Mutating a nanobody against ribosomal protein eL22

The target is large ribosomal subunit protein eL22: MAPTKQVKGTGRAQSGKSKKKKTTLRYMIDCTHPVEDGIMDVANFEKYLHERIKVEGKTNNFGTAVALERNKNKITLTSEIPFSKRYLKYLTKKYLKKNNLRDWLRVVASTKEAFELRYFQINQDEEEEEGDE

The starting nanobody, numbered sequentially rather than by an antibody scheme: QVQLQESGGGLVQAGGSLRLSCTASGRTSSINLMGWFRQAPGKEREFVATVLIATGRTDYADSVKGRFTISRDNAKNTVYLQMNSLKPEDTAVYYCAAIRINPRLGFQPSTYWGQGTQVTVSS

Here is the predicted structure of the unmutated complex.
């Protein structure tokens, strides 16, 4: 059912001729710092995201709804369906934990549409999303 | 398998200096990055400084820039943290940390921690 019904809007999914307007969402993850330090492989992280992001409850189901692009050490996700910035942060944190980097790195909001991977410091001025994992 | 041993902690007056050492043993040839973290009571463990073992490139937490200097001696498998102009806020257990990467197994970072050394800065 993925291709015709994944119009996630605010919890309203309709079959038939549902003609909901969609806004292309764009989120970026800046991996420059850990990649330049040689502790993270951005291609490996991009592959992880390709394999783990669920679309309509299924992995490996991007179709035309979601795309990942990499430019240098930055990964940009674009989505034609509703897609949570929090979900992207969650997967990124899981990647860091899987690769034994969670003790070193934090996923920090740099803009409303972007994250940056930074070494953790107390008293950063950035607002953190509240614990919701 | 990497073992990290810290030394050099102690009690020091505000404005004073202290030098921490961390010596790595075991499979040290694939250590990519070493560094220092610290944890004060009731707080999370936070980053202090790192050094890339191959190049010597360093990085510092904002709270310690200009006061702390990390350095390495690759012949001794040792990194140092020179801490100057110490403040009571620097009081913490300081942990040495290392990341080891084995490129033959794909990208598989392993993190190793020392047991920590106490630094206490009295006002």
């Amino acid at each position: 059912m993925a291709p015709t019904k994944q119009v996630k809007g605010t919890g309203r999914a309709q079959s038939g001729k549902s003609k909901k307007k969609k806004t292309t969402l764009r989120y970026m993850i800046d991996c420059t710092h850990p990649v330049e330090d040689g502790i993270m492989d951005v291609a490996n992280f991009e592959k992880y995201l390709h394999e783990r992001i669920k679309v309509e409850g299924k992995t490996n189901n991007f179709g035309t709804a979601v795309a990942l692009e990499r430019n240098k050490n930055k990964i940009t996700l674009t989505s034609e369906i509703p897609f949570s910035k929090r979900y992207l942060k969650y997967l990124t944190k899981k990647y860091l934990k899987k690769n034994n980097l969670r003790d070193w790195l934090r996923v920090v909001a740099s803009t409303k549409e972007a994250f940056e991977l930074r070494y953790f410091q107390i008293n950063q001025d950035e607002e953190e999303e509240e614990g919701d994992e | 398998q990497v073992q990290l041993q810290e030394s050099g902690g102690g009690l020091v007056q505000a404005g004073g200096s202290l030098r921490l050492s961390c010596t790595a043993s075991g499979r040290t040839s694939s250590i990519n990055l070493m560094g220092w973290f610290r944890q004060a009571p009731g707080k999370e463990r936070e980053f202090v400084a790192t050094v890339l073992i191959a190049t010597g490139r360093t990085d510092y937490a904002d709270s310690v820039k200009g006061r702390f200097t990390i350095s390495r001696d690759n012949a001794k498998n040792t990194v140092y943290l020179q801490m100057n102009s110490l403040k009571p806020e620097d009081t913490a257990v300081y942990y040495c940390a290392a990341i080891r990467i084995n490129p033959r197994l794909g990208f598989q970072p392993s993190t190793y921690w020392g047991q920590g050394t106490q630094v206490t800065v009295s006002s």

All structures and effects described here are computational predictions about the interface, not measurements.

What happens with G to R at position 35 and I to L at position 99? Binder G35 grazes target W104, while I99 rests against target I39 and W104.

Result: The predicted effect is strongly negative, with no reliable binding pose, so the starting design remains the template. Arginine may crowd W104, though either mutation could be responsible.

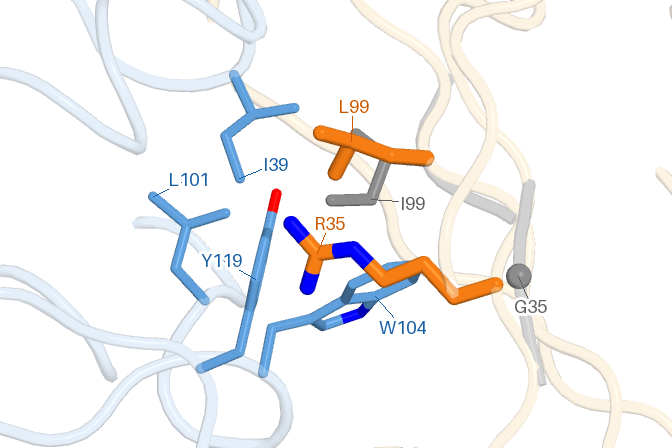
G to R at position 35 and I to L at position 99, overlaid on the template pose near target I39 and W104, with old side chains gray, new ones orange and target residues blue. Dashes in these pictures mark polar contacts in a single prediction; the description keeps to bonds found in a majority of the models.

How does a candidate fare with D to Y at position 59 and A to Y at position 97? Binder D59 hydrogen-bonds to target H33, and A97 touches target W104.

Result: It underperforms badly in silico and cannot be placed confidently. One or both rings may be too bulky.

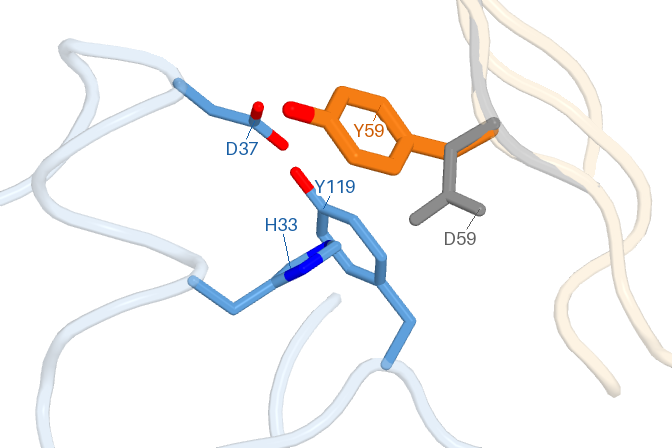
D to Y at position 59, overlaid on the template pose near target H33, D37 and Y119.

What about L to V at position 33 with P to I at position 109? Binder L33 contacts target I39 and W104. P109 lies against target N99 and L101, its backbone hydrogen-bonding to target N100.

Result: The pair is predicted to be highly deleterious, leaving the pose uncertain. Shortening the leucine or losing proline's rigidity could be the cause.

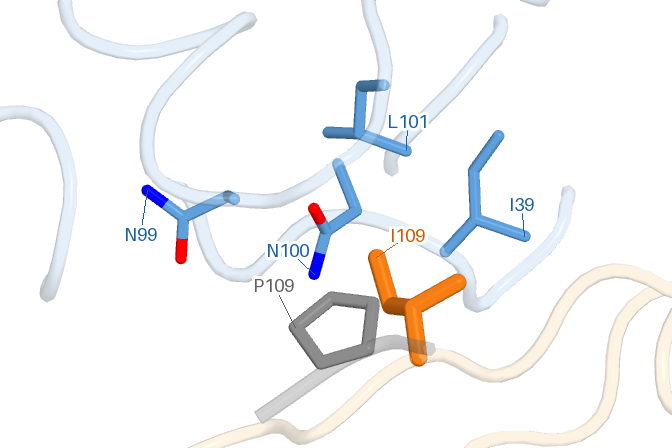
P to I at position 109, with target I39, N99, N100 and L101.

What does I to M at position 99 do? The binder's isoleucine sits against target I39 and W104.

Result: This candidate is predicted to bind far more weakly and has no dependable pose. In this template, flexible methionine may fit less well than branched isoleucine.

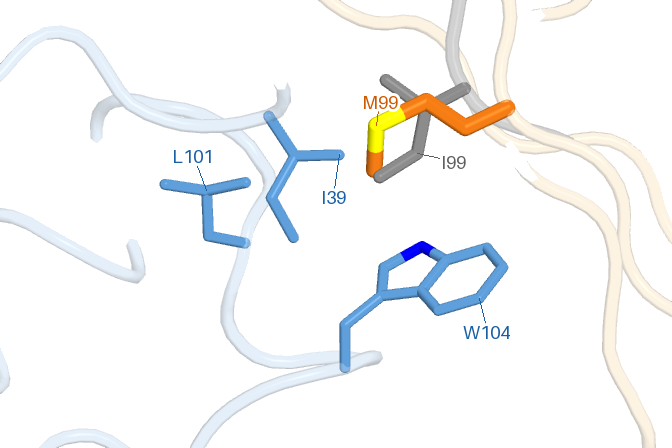
I to M at position 99, with target I39, L101 and W104.

What follows from A to H at position 97? The binder's alanine meets the ring of target W104.

Result: The predicted effect is sharply negative, and no credible pose emerges. Together with the tyrosine candidate, this suggests little room beside W104.

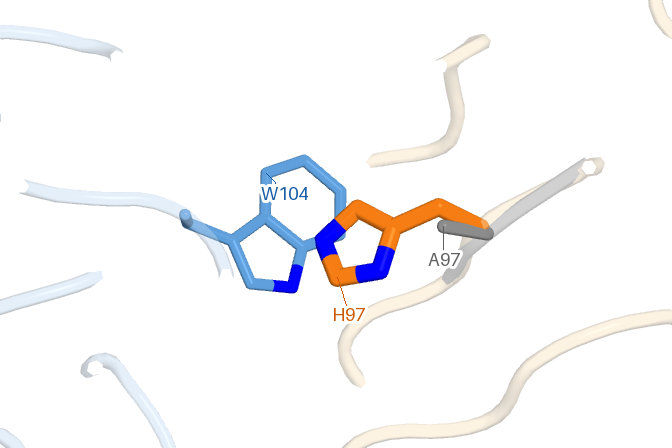
A to H at position 97, overlaid on the template pose beside target W104.

How do L to T at position 52 and T to W at position 111 fare? Binder L52 touches target D37. T111 lies against target W104, hydrogen-bonding to it and to the target's N100 backbone.

Result: The candidate underperforms severely in silico, without a settled pose. Tryptophan removes a hydroxyl and adds bulk, a plausible cause that cannot be separated from the other mutation.

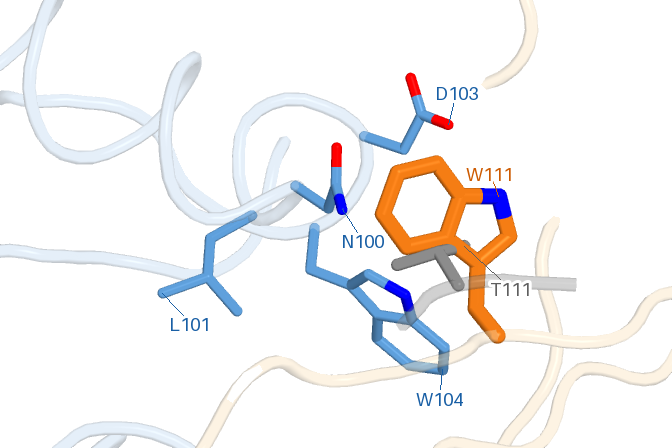
T to W at position 111, with target N100, D103 and W104.

What about L to I at position 33 with P to L at position 109? Binder L33 contacts target I39 and W104, and P109 meets target N99, N100 and L101.

Result: These mutations are predicted to be deleterious. Binder I33 trades target W104 for D37, and L109 trades target N99 for I39. Binder N32 and T111 lose hydrogen bonds to the target backbone at G38 and N100, respectively, suggesting a shifted fit.

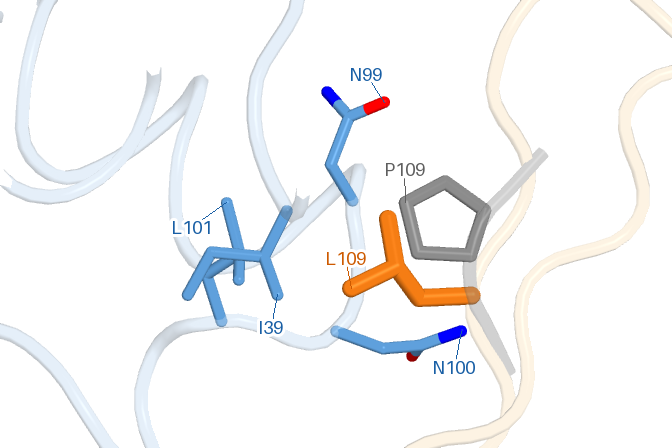
P to L at position 109, with target I39, N99, N100 and L101.

What comes of R to V at position 57 and A to I at position 98? Binder R57 forms a salt bridge with target D37, while A98 only brushes target W104.

Result: Much weaker binding is predicted, with no trustworthy pose. Valine cannot pair with the acid, though the larger isoleucine may also contribute.

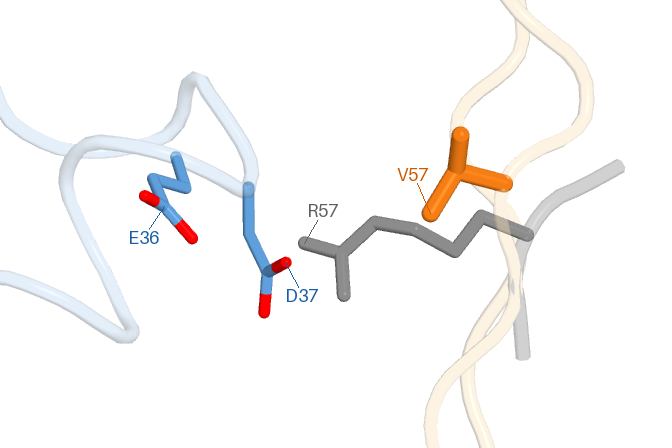
R to V at position 57, with target E36 and D37.

How does the binder respond to I to V at position 101 and P to L at position 103? In its CDR3 loop, I101 skims target G38 and I39, and P103 has no consistent contact.

Result: The candidate outperforms in silico and becomes the template. Binder L103 reaches target M40, while V101 grazes only target G38. Binder N32, L33 and F107 lose contacts with target G38, I39 and M40, respectively. The loop may settle differently around the new hydrophobic contact, but neither mutation can be credited alone.

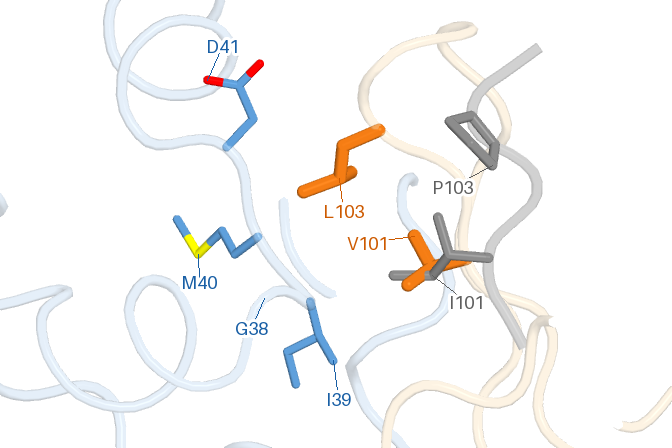
I to V at position 101 and P to L at position 103, with the old binder overlaid on the new pose near target G38, I39 and M40.

What does I to M at position 99 do in this template? Binder I99 still contacts target I39 and W104.

Result: Here it is predicted to be beneficial, and it is carried forward. Methionine keeps both contacts and adds target L101. The same mutation was strongly unfavorable before, so the changes at binder positions 101 and 103 probably let the longer side chain fit.

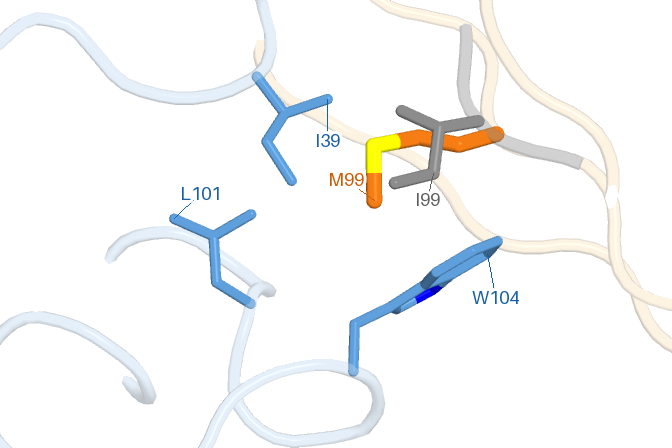
I to M at position 99, with target I39, L101 and W104.

What about R to N at position 57? The binder's arginine now forms salt bridges with target E36 and D37.

Result: The predicted effect is strongly negative. Asparagine makes no lasting contact, and binder L103 loses touch with target I39. Like valine, asparagine lacks the reach and charge that these acids appear to favor.

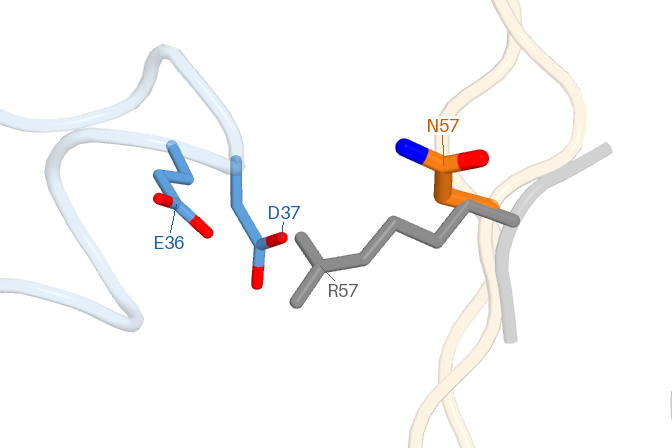
R to N at position 57, with target E36 and D37.

What happens with R to T at position 100 and F to I at position 107? Neither binder residue consistently touches the target in this template.

Result: The candidate is predicted to bind more tightly and becomes the template. Neither new residue makes steady contact, although binder D59 regains its hydrogen bond to target H33. The contacts do not readily explain the gain.

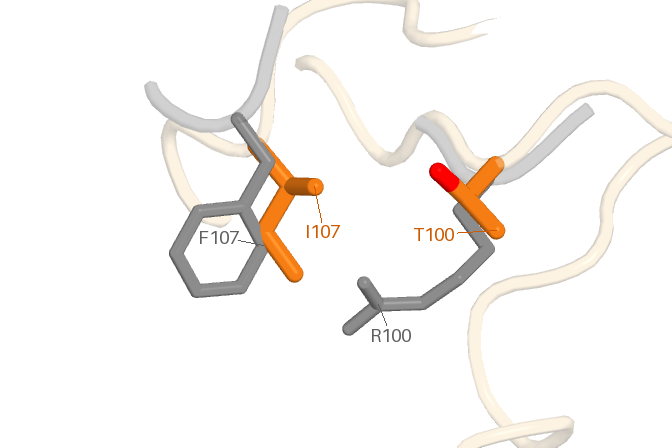
R to T at position 100 and F to I at position 107, with no target residue close enough to draw.

How does M to L at position 99 compare? The binder's methionine spans target I39, L101 and W104.

Result: The mutation is predicted to be neutral, so methionine stays. Leucine keeps target I39 and W104 but misses L101. Binder L33 and F37 gain contacts while K43, E44 and E46 lose some, changes that may balance out.

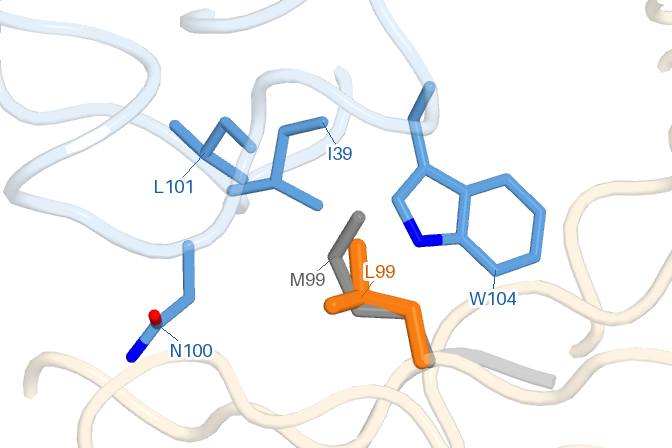
M to L at position 99, with target I39, L101 and W104.

What does T to I at position 111 do? The binder's threonine both touches and hydrogen-bonds to target W104.

Result: It is predicted to be highly deleterious. Isoleucine contacts target N100, D103 and W104 but cannot make the hydrogen bond. Other contacts shift as in the neutral leucine candidate, so the missing hydroxyl or added bulk is the likelier cause.

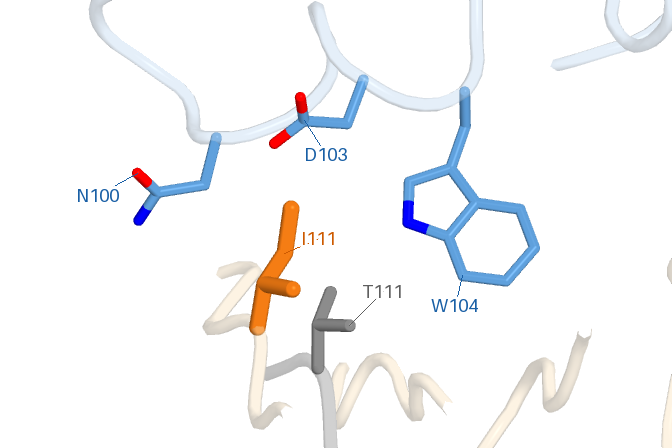
T to I at position 111, with target N100, D103 and W104.

What about T to G at position 50 with V to I at position 101? Binder T50 rests against target W104, and V101 lightly touches target G38 and I39.

Result: This candidate underperforms by a wide margin in silico. Binder I101 meets target I39, but G50 makes no stable contact. A gap beside W104 or crowding near binder M99 could be responsible.

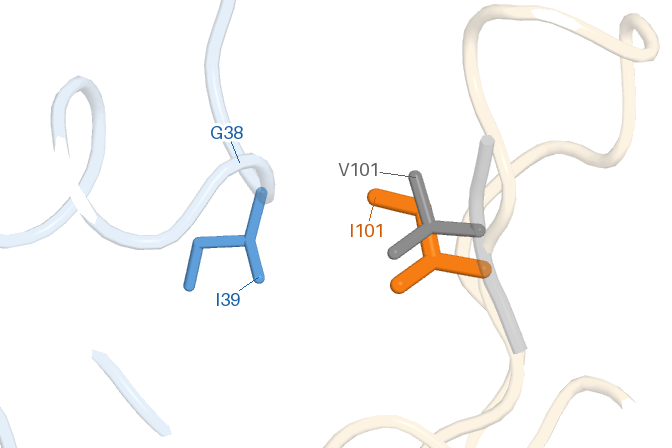
V to I at position 101, with target G38 and I39.

What follows from L to Q at position 52? The binder's leucine lies against target D37.

Result: The predicted effect is neutral, and the template is unchanged. Glutamine keeps the contact and hydrogen-bonds to the D37 backbone, while binder L33 gains target D37 and I39. The new bond may only repay the cost of taking a polar group out of water.

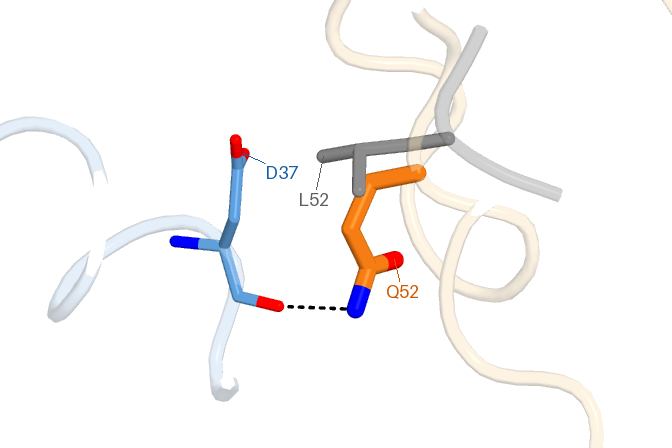
L to Q at position 52, with target D37.

How does D to R at position 59 fare? The binder's aspartate touches and hydrogen-bonds to target H33.

Result: Tighter binding is predicted, and the mutation is kept. Arginine retains the H33 interactions, reaches target Y119 and forms salt bridges with target E36 and D37. Binder R57 also gains a salt bridge and a hydrogen bond with E36. Reversing the charge probably turns repulsion from these acids into attraction.

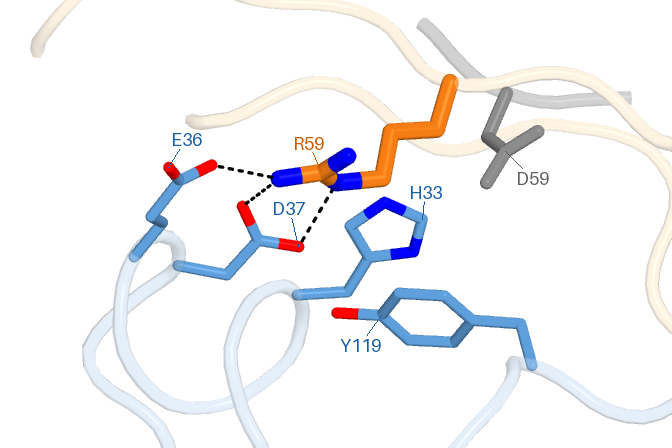
D to R at position 59, with target H33, E36, D37 and Y119.

This candidate is the best overall, with a confidently modelled interface, and far outperforms the start in silico. It carries R59, M99, T100, V101, L103 and I107: QVQLQESGGGLVQAGGSLRLSCTASGRTSSINLMGWFRQAPGKEREFVATVLIATGRTRYADSVKGRFTISRDNAKNTVYLQMNSLKPEDTAVYYCAAMTVNLRLGIQPSTYWGQGTQVTVSS

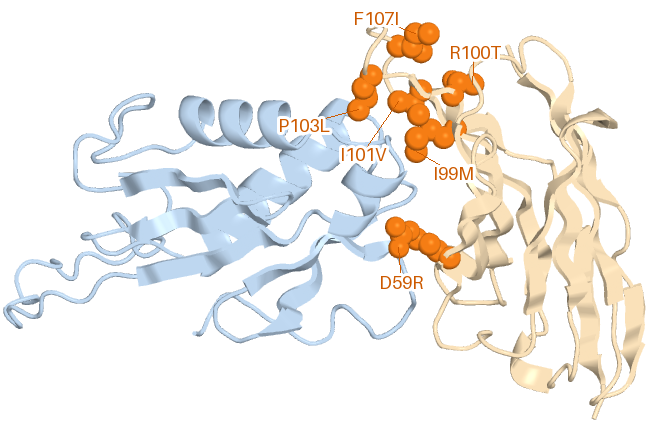
The final complex, with the target pale blue, the binder pale orange and mutated side chains as orange spheres.

What does this target want from a binder? The predictions favor long, positive side chains at binder positions 57 and 59, facing target E36 and D37. Around target W104, they favor a close fit from binder L33, F37, T50, a small A97 and the hydrogen-bonding T111. Methionine or leucine suits position 99 once the loop carries V101 and L103, with L103 covering target I39, M40 and D41. Position 52 accepts leucine or glutamine. Binder P109 meets target N100 and L101, and framework residues E46 and F47 hydrogen-bond to the target backbone at I122 and F120, though those two were never varied.

The predictions argue against rings at position 97, larger hydrophobic residues at 111 and losing the charge at 57. Replacing L33, T50 or P109 also looks risky, although each changed only alongside another mutation.